Biochemist: The site's most distinctive residue is a phenylalanine near the C-terminus, on a helix rich in leucine and isoleucine. It belongs to our target, a DUF7344 domain-containing protein from Haladaptatus.

Target: MFGRLFGRQPVSSPIHLSRDELFNLCRVERRRHAITIMADVEDVIPMRTLVDEVTSREFGPDWTTNQRTTVYTTFYQQHVSILDDADVLSAPDGPSGSLYPEANAEPLAELLSFIETISD

Starting minibinder: LSERDRNALRILAENPEYKEAFIDIIRDRLAAKTTTTTTTTTTTTTTALDEVIDRLIAYLKDYKGLDW

The predicted pose of the binder on its target:
Amino acid sequence: MFGRLFGRQPVSSPIHLSRDELFNLCRVERRRHAITIMADVEDVIPMRTLVDEVTSREFGPDWTTNQRTTVYTTFYQQHVSILDDADVLSAPDGPSGSLYPEANAEPLAELLSFIETISD
Amino acid sequence: LSERDRNALRILAENPEYKEAFIDIIRDRLAAKTTTTTTTTTTTTTTALDEVIDRLIAYLKDYKGLDW
Repeated sequence: MFGRLFGRQPVSSPIHLSRDELFNLCRVERRRHAITIMADVEDVIPMRTLVDEVTSREFGPDWTTNQRTTVYTTFYQQHVSILDDADVLSAPDGPSGSLYPEANAEPLAELLSFIETISD
Repeated sequence: LSERDRNALRILAENPEYKEAFIDIIRDRLAAKTTTTTTTTTTTTTTALDEVIDRLIAYLKDYKGLDW
């Protein structure tokens, strides 16, 4: 039975990344945290809130100011732009402003969650 | 399986080239996890990866909640 008969079929790739782009995006733990967080954002998240959540996931609830500053710096300098280029988020007000989830956030987060499921 | 796990399986079924990237991410995570002790881990990493691949294949065969 063809997917046309169901009225809606999956487009061949809702993720607009090549195999190599997918791997390079997701090989960094800090970016994996950001992807899973962005998939749960309904409308908008301030970059500093994203950084707080990533810091908590990487270092636990008792993270230090130095740990947070390190995370913030890497997001400001590279991760926000990398995630924007991968269509995970957009930063129309710059990397320290409001971040909006984009088309690849949810499907990437689903893949990353499944990695945890089958790796155990 | 969770709803997210079922959606991940659908993505992998619809985009076969992503299976290799998915496996490469797992290999990288397993290598980092097992190389803390270093000297004999290559064989162990390969065996652990084979088990994960077998689970992935089993889940793909068992997948029933979406369009197969």

Structural biologist: That is target Phe114, which the binder's first and third helices both touch, along with Phe22 of its second. Every structure and outcome here is computed, not measured. Replaced residues are always the binder's, and their contact partners are the target's.

Biochemist: Binder Ile25, in the second helix, rests against target Phe23, Cys26 and Ile115. Should Ile25→Leu bind worse than the starting design?

Structural biologist: No, it is predicted to bind better, and becomes the reference, our best design so far. Leucine keeps those partners and reaches Arg27. Branching farther from the backbone probably suits this hydrophobic patch.

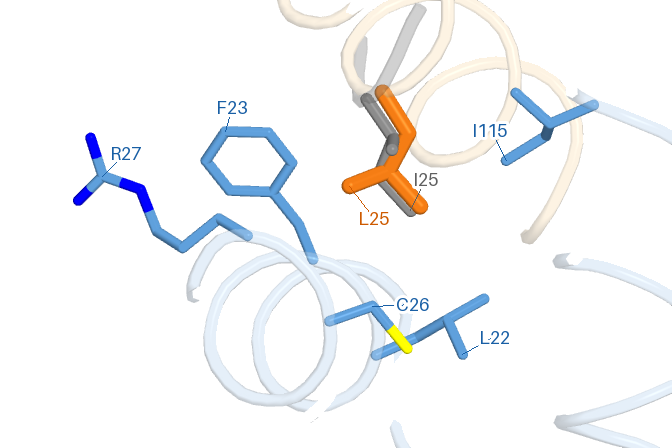
Ile25→Leu by target Phe23, Cys26, Arg27 and Ile115, with the old side chain gray, the new orange and the target blue. The close-ups each come from a single predicted structure, whose polar contacts are dashed; some don't hold up in repeat predictions, and the text doesn't count them.

Biochemist: Phe22 contacts target Leu111, Phe114 and Ile115, and Arg55 hydrogen-bonds to the Ile118 backbone. Does Phe22→Asn/Leu25→Ile/Arg55→His loosen the hold?

Structural biologist: Yes, the predicted hold is greatly reduced, with no reliable binding mode. Polar asparagine in a hydrophobic patch is a suspect, though the replacements cannot be separated.

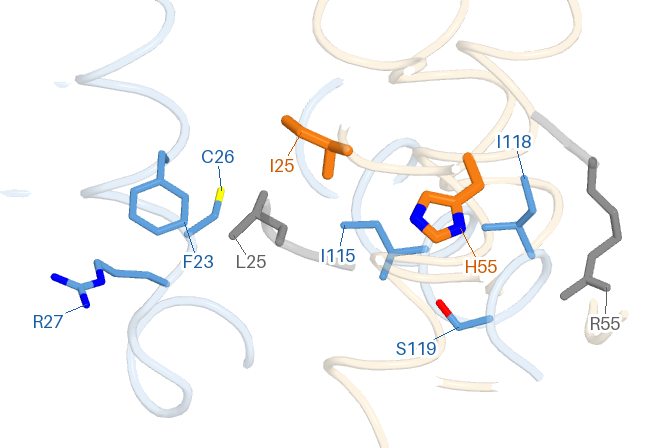
Leu25→Ile/Arg55→His overlaid on the reference pose, near target Phe23, Ile115 and Ile118.

Biochemist: Ile11 lies on target Pro107 and Leu111, and Arg29 pairs with Asp120. Does Ile11→Ala/Leu25→Ile/Arg29→Leu improve binding?

Structural biologist: No, predicted binding is far worse, and the binder finds no dependable position. Lost hydrophobic bulk, the missing salt bridge and the return to Ile25 may all contribute.

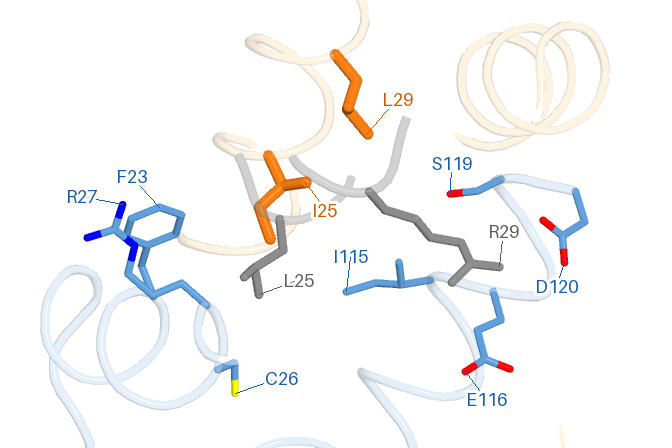
Leu25→Ile/Arg29→Leu overlaid on the reference pose, near target Phe23, Ile115 and Asp120.

Biochemist: Val52, in the third helix, touches target Ile118. Is Val52→Ile expected to increase affinity?

Structural biologist: No real change is expected, so valine stays. Isoleucine also reaches Ser119, but that extra contact apparently adds little.

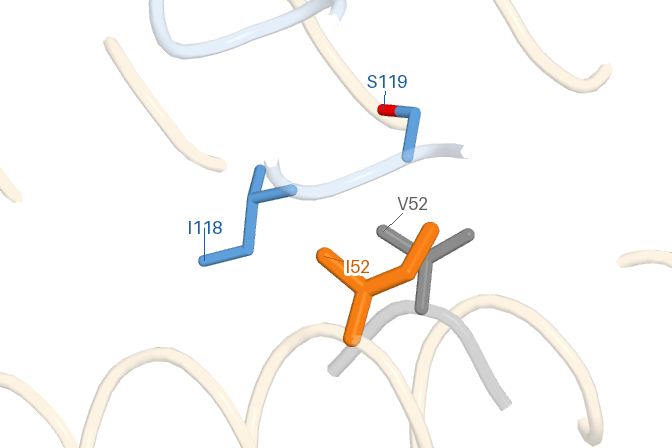
Val52→Ile beside target Ile118 and Ser119.

Biochemist: Tyr59 leans on target Phe114 and Ile118. Is the Tyr59→His mutant a weaker or stronger partner?

Structural biologist: Neither, by prediction, and tyrosine stays. Histidine only grazes those residues, suggesting that close packing here is dispensable.

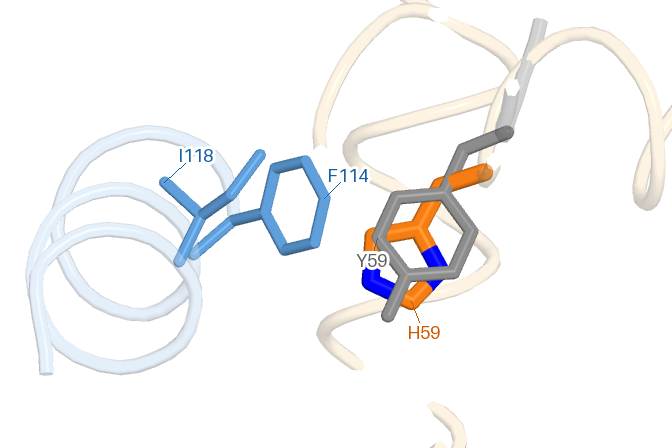
Tyr59→His beside target Phe114 and Ile118.

Biochemist: Tyr18 hydrogen-bonds to the backbone of target Ile15 and Leu17, and touches Arg19 and Leu22. Should Tyr18→Trp bind worse than the reference?

Structural biologist: Yes, it is predicted to be worse. Tryptophan keeps the Leu17 bond and reaches Leu111, but loses the Ile15 bond and the Arg19 contact. The double ring may be too bulky beside this loop.

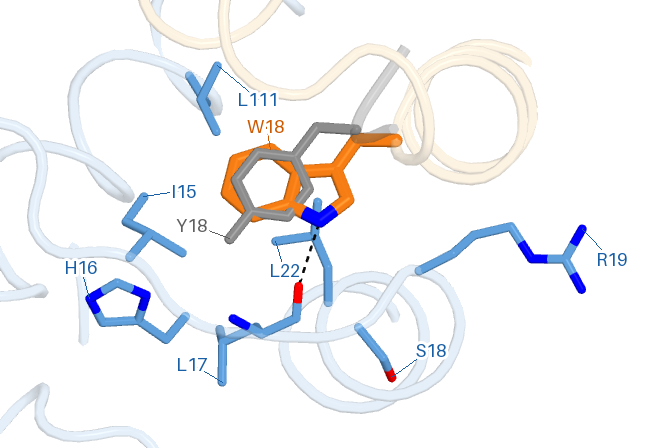
Tyr18→Trp among target Ile15, Leu17, Arg19, Leu22 and Leu111.

Biochemist: Glu14 brushes target Ser12 and Pro14, Asn15 hydrogen-bonds to Ser13, and Leu56 touches Ile118. Does Glu14→Tyr/Asn15→Gln/Leu56→Tyr reduce the hold?

Structural biologist: Yes, the modelled hold weakens. Tyr14 finds no lasting partner, Gln15 shifts to Pro14 and Ile15, and Tyr56 moves to Phe114. Binder Phe22 loses Leu111 while gaining Ile118, so the new packing may fit less well overall.

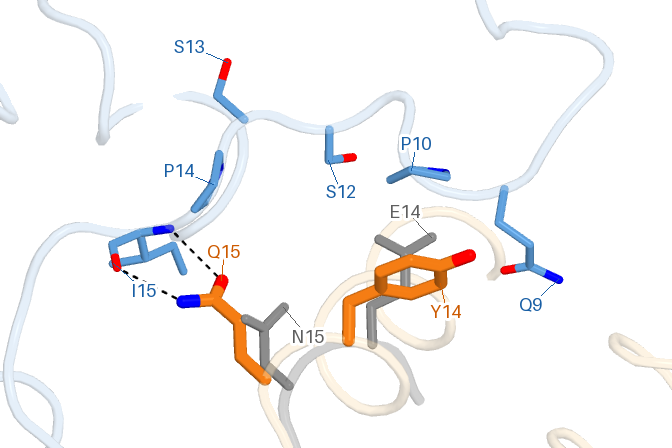
Asn15→Gln/Glu14→Tyr near target Ser13, Pro14 and Ile15.

Biochemist: Asn15, Tyr18 and Arg55 hydrogen-bond to the target, at Ser13, the Ile15 loop and Ile118 respectively. Does Asn15→Leu/Tyr18→Leu/Arg55→Ala bind better?

Structural biologist: No, it is computed to bind far worse, without a convincing pose. None of the new side chains can hydrogen-bond, which may explain it.

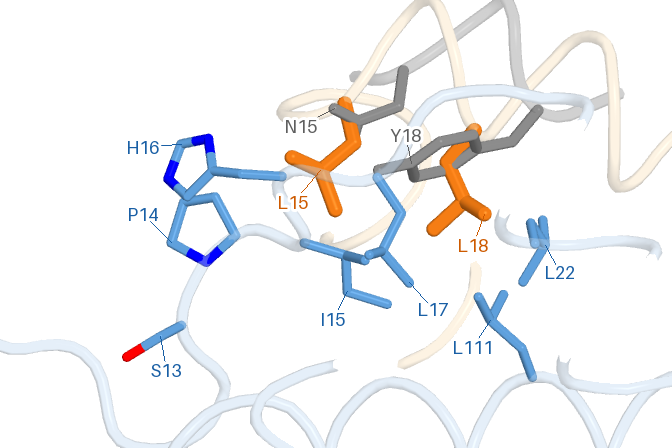
Tyr18→Leu/Asn15→Leu near target Ser13, Ile15 and Leu17.

Biochemist: Ala21 sits against target Arg19, Leu22 and Phe23, Arg29 against Glu116 and Asp120, and Leu56 against Ile118. Is Ala21→Tyr/Arg29→Phe/Leu56→Val expected to raise affinity?

Structural biologist: No, a large decrease is expected, and no trustworthy complex forms. Tyrosine could overcrowd the alanine's space, but it is not tested alone.

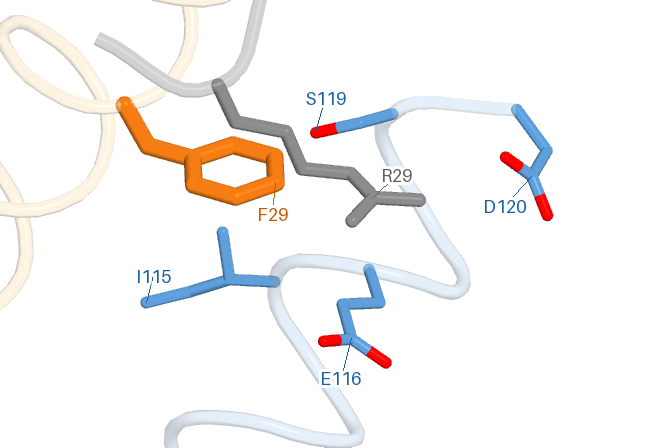
Arg29→Phe near target Ile115, Glu116 and Asp120.

Biochemist: Glu14 skims the target's loop, Tyr18 bonds to its backbone, and Lys33 pairs with Asp120. Is Glu14→Asp/Tyr18→Asp/Lys33→Ala a weaker or stronger partner?

Structural biologist: Much weaker, the prediction says, with no settled pose. Aspartate at 18 cannot pack like a ring and ordinarily cannot donate hydrogen bonds; losing the lysine's salt bridge may also matter.

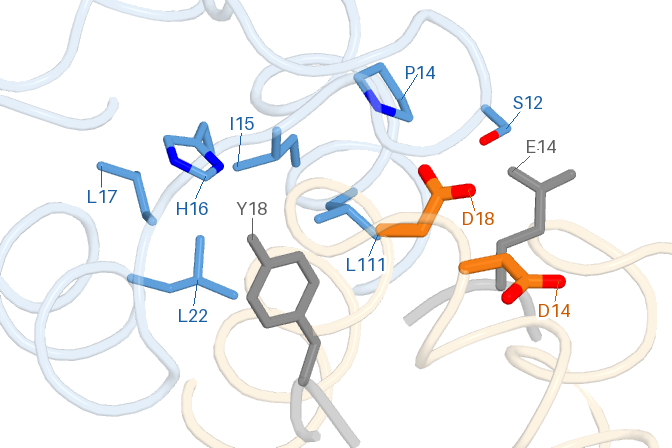
Tyr18→Asp/Glu14→Asp overlaid on the reference pose, near target Pro14, Ile15 and Leu17.

Biochemist: Ala8 nestles against target Leu111 and Phe114, Glu14 is peripheral, and Leu25 meets the Phe23 patch. Should Ala8→Val/Glu14→Asp/Leu25→Phe bind worse?

Structural biologist: Yes, far worse in the prediction, and its placement is uncertain. Two interface side chains grow, so crowding at either is plausible.

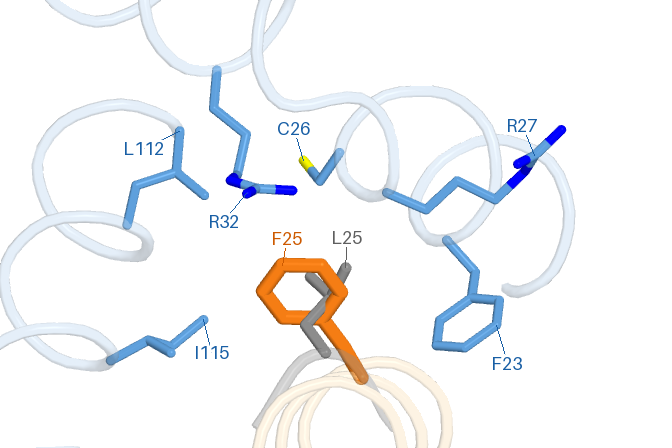
Leu25→Phe near target Phe23, Cys26, Arg27 and Ile115.

Biochemist: Glu51, in the third helix, has no lasting partner. Does Glu51→Arg reduce the hold?

Structural biologist: No, the predicted hold is essentially unaffected, and glutamate stays. Arginine makes no steady contact either, probably why reversing the charge matters so little.

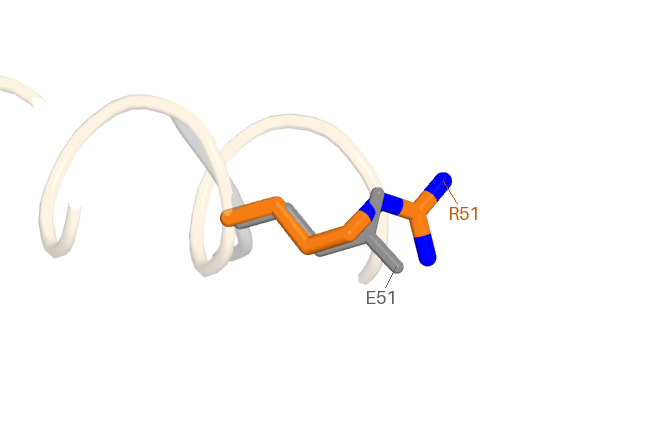
Glu51→Arg, with no target residue near enough to draw.

Biochemist: Tyr18 bonds to target Ile15 and Leu17, Asp28 grazes Phe23 and Arg27, and Ala32 has no steady partner. Does Tyr18→His/Asp28→His/Ala32→Glu improve binding?

Structural biologist: Yes, predicted binding goes up, and this is the new reference. His18 keeps the Ile15 backbone bond and the Leu22 contact. His28 settles against Phe23 and Arg27, bonding to the latter's backbone, while binder Glu32 forms a salt bridge with target Arg32. These added contacts plausibly help, but no single replacement can take the credit.

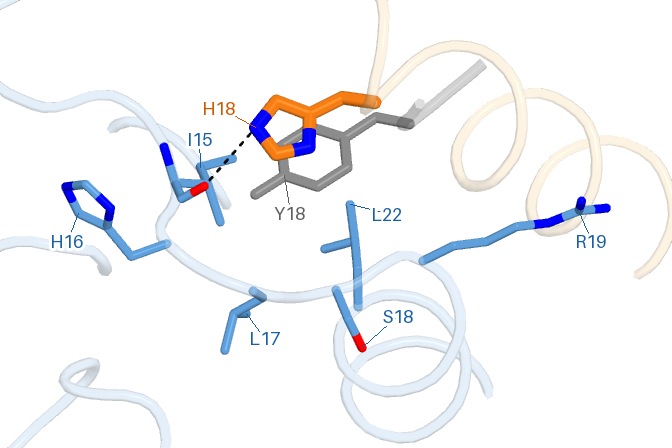
Tyr18→His beside target Ile15, Leu17 and Leu22.

Biochemist: Leu1 barely reaches target Phe114 and Thr117, Leu12 lies on Leu111 and Phe114, and Arg29 now meets Ile115 and Glu116. Is Leu1→Met/Leu12→Phe/Arg29→Gly expected to increase affinity?

Structural biologist: No, a steep drop is expected, with no credible docking. Phenylalanine may crowd the interface, and glycine both removes packing and tends to destabilize helices.

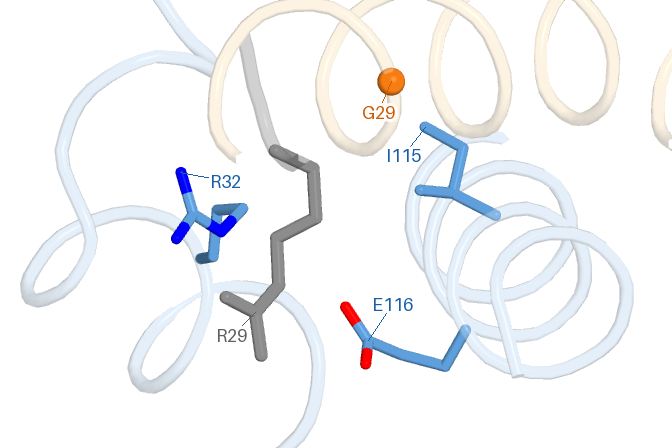
Arg29→Gly overlaid on the reference pose, near target Arg32, Ile115 and Glu116.

Biochemist: Glu51 still lacks a partner in this reference. Is Glu51→Arg weaker or stronger here?

Structural biologist: Neither, as modelled, so it is not adopted. Arginine again forms no lasting contact.

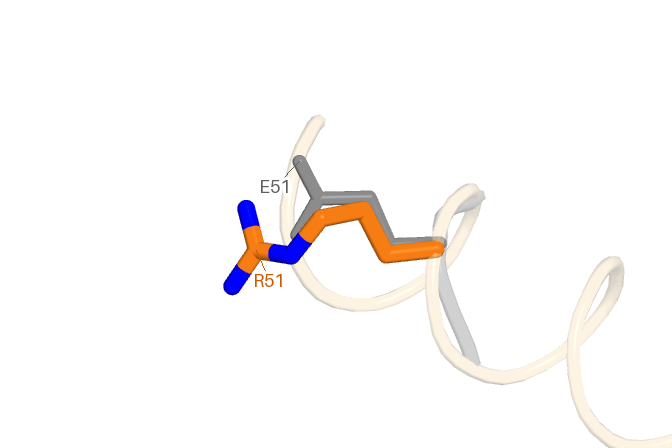
Glu51→Arg, with no target residue in drawing range.

Biochemist: Arg29 touches target Ile115 and pairs with Glu116, but lies near the like-charged Arg32. Val52 contacts Ile118, and Leu66 has no steady partner. Should Arg29→Met/Val52→Ile/Leu66→Ala bind worse?

Structural biologist: No, it is predicted to bind better and becomes the reference. Met29 packs against Arg32 and Ile115, Ile52 adds Ser119, and Ala66 stays out of contact. Binder His18 moves its backbone bond to Leu17. Since Val52→Ile alone changed little earlier, methionine is the likeliest contributor, perhaps relieving repulsion while keeping a long, flexible chain, though this is not isolated.

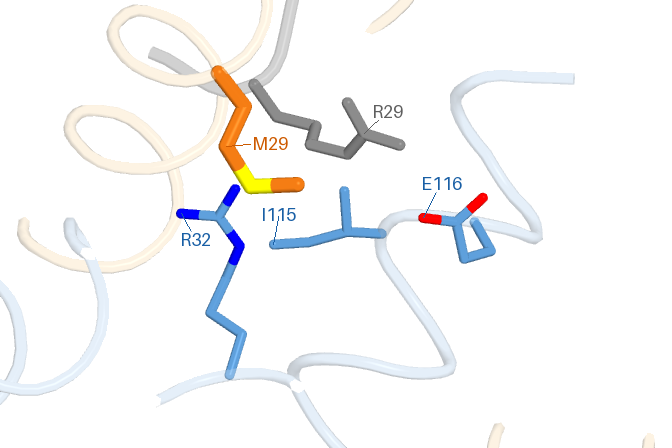
Arg29→Met beside target Arg32, Ile115 and Glu116.

Biochemist: Ile26 touches target Ile115, while Thr45 and Trp68 have no stable partners. Does Ile26→Val/Thr45→Ile/Trp68→Pro reduce the hold?

Structural biologist: Yes, the computed hold is reduced. Valine still meets Ile115 and the other two remain out of contact, so the contacts do not explain the loss.

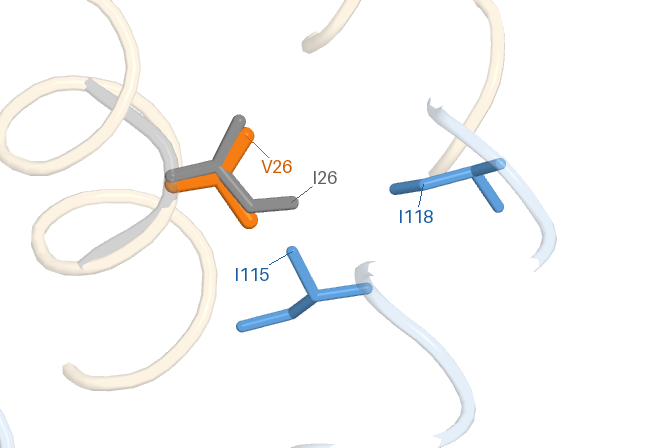
Ile26→Val near target Ile115 and Ile118.

Biochemist: Which design comes out best?

Structural biologist: The one carrying Tyr18→His/Ile25→Leu/Asp28→His/Arg29→Met/Ala32→Glu/Val52→Ile/Leu66→Ala. It is predicted to bind far better than the start, with a confidently modelled interface.

Final design: LSERDRNALRILAENPEHKEAFIDLIRHMLAEKTTTTTTTTTTTTTTALDEIIDRLIAYLKDYKGADW

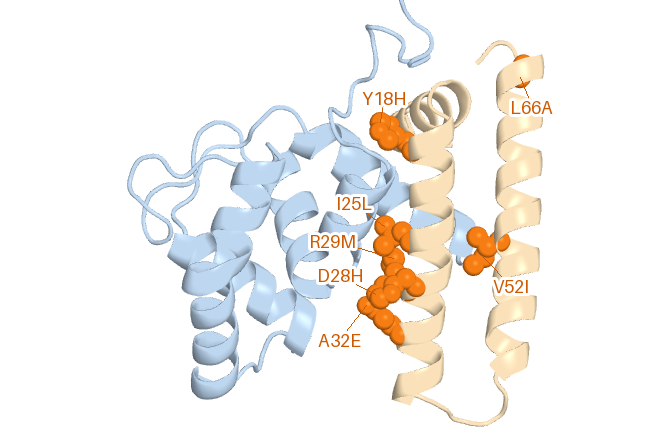
The final complex, target pale blue and binder pale orange, with side chains that differ from the start as orange spheres.

Biochemist: What does this target want from a binder?

Structural biologist: The predictions favor hydrophobic cover for target Leu111, Phe114, Ile115 and Ile118, supplied by binder Ala8, Ile11, Leu12, Phe22 and Ile26. They prefer leucine to isoleucine at binder position 25, and accommodate a single hydrogen-bonding ring, histidine or tyrosine, at 18. Around target Arg27 and Arg32, they favor the design with His28, neutral Met29 and acidic Glu32. Binder Arg4 also pairs with target Asp40 and Glu106, and binder Glu20 and Asp24 with target Arg19.

Binder positions 51, 52 and 59 tolerate the replacements tried. The predictions argue against tryptophan at 18. More tentatively, since these come only in combinations, they discourage enlarging binder residues 8, 12, 21 or 25, putting a small polar residue at 22, or removing the ring at 18.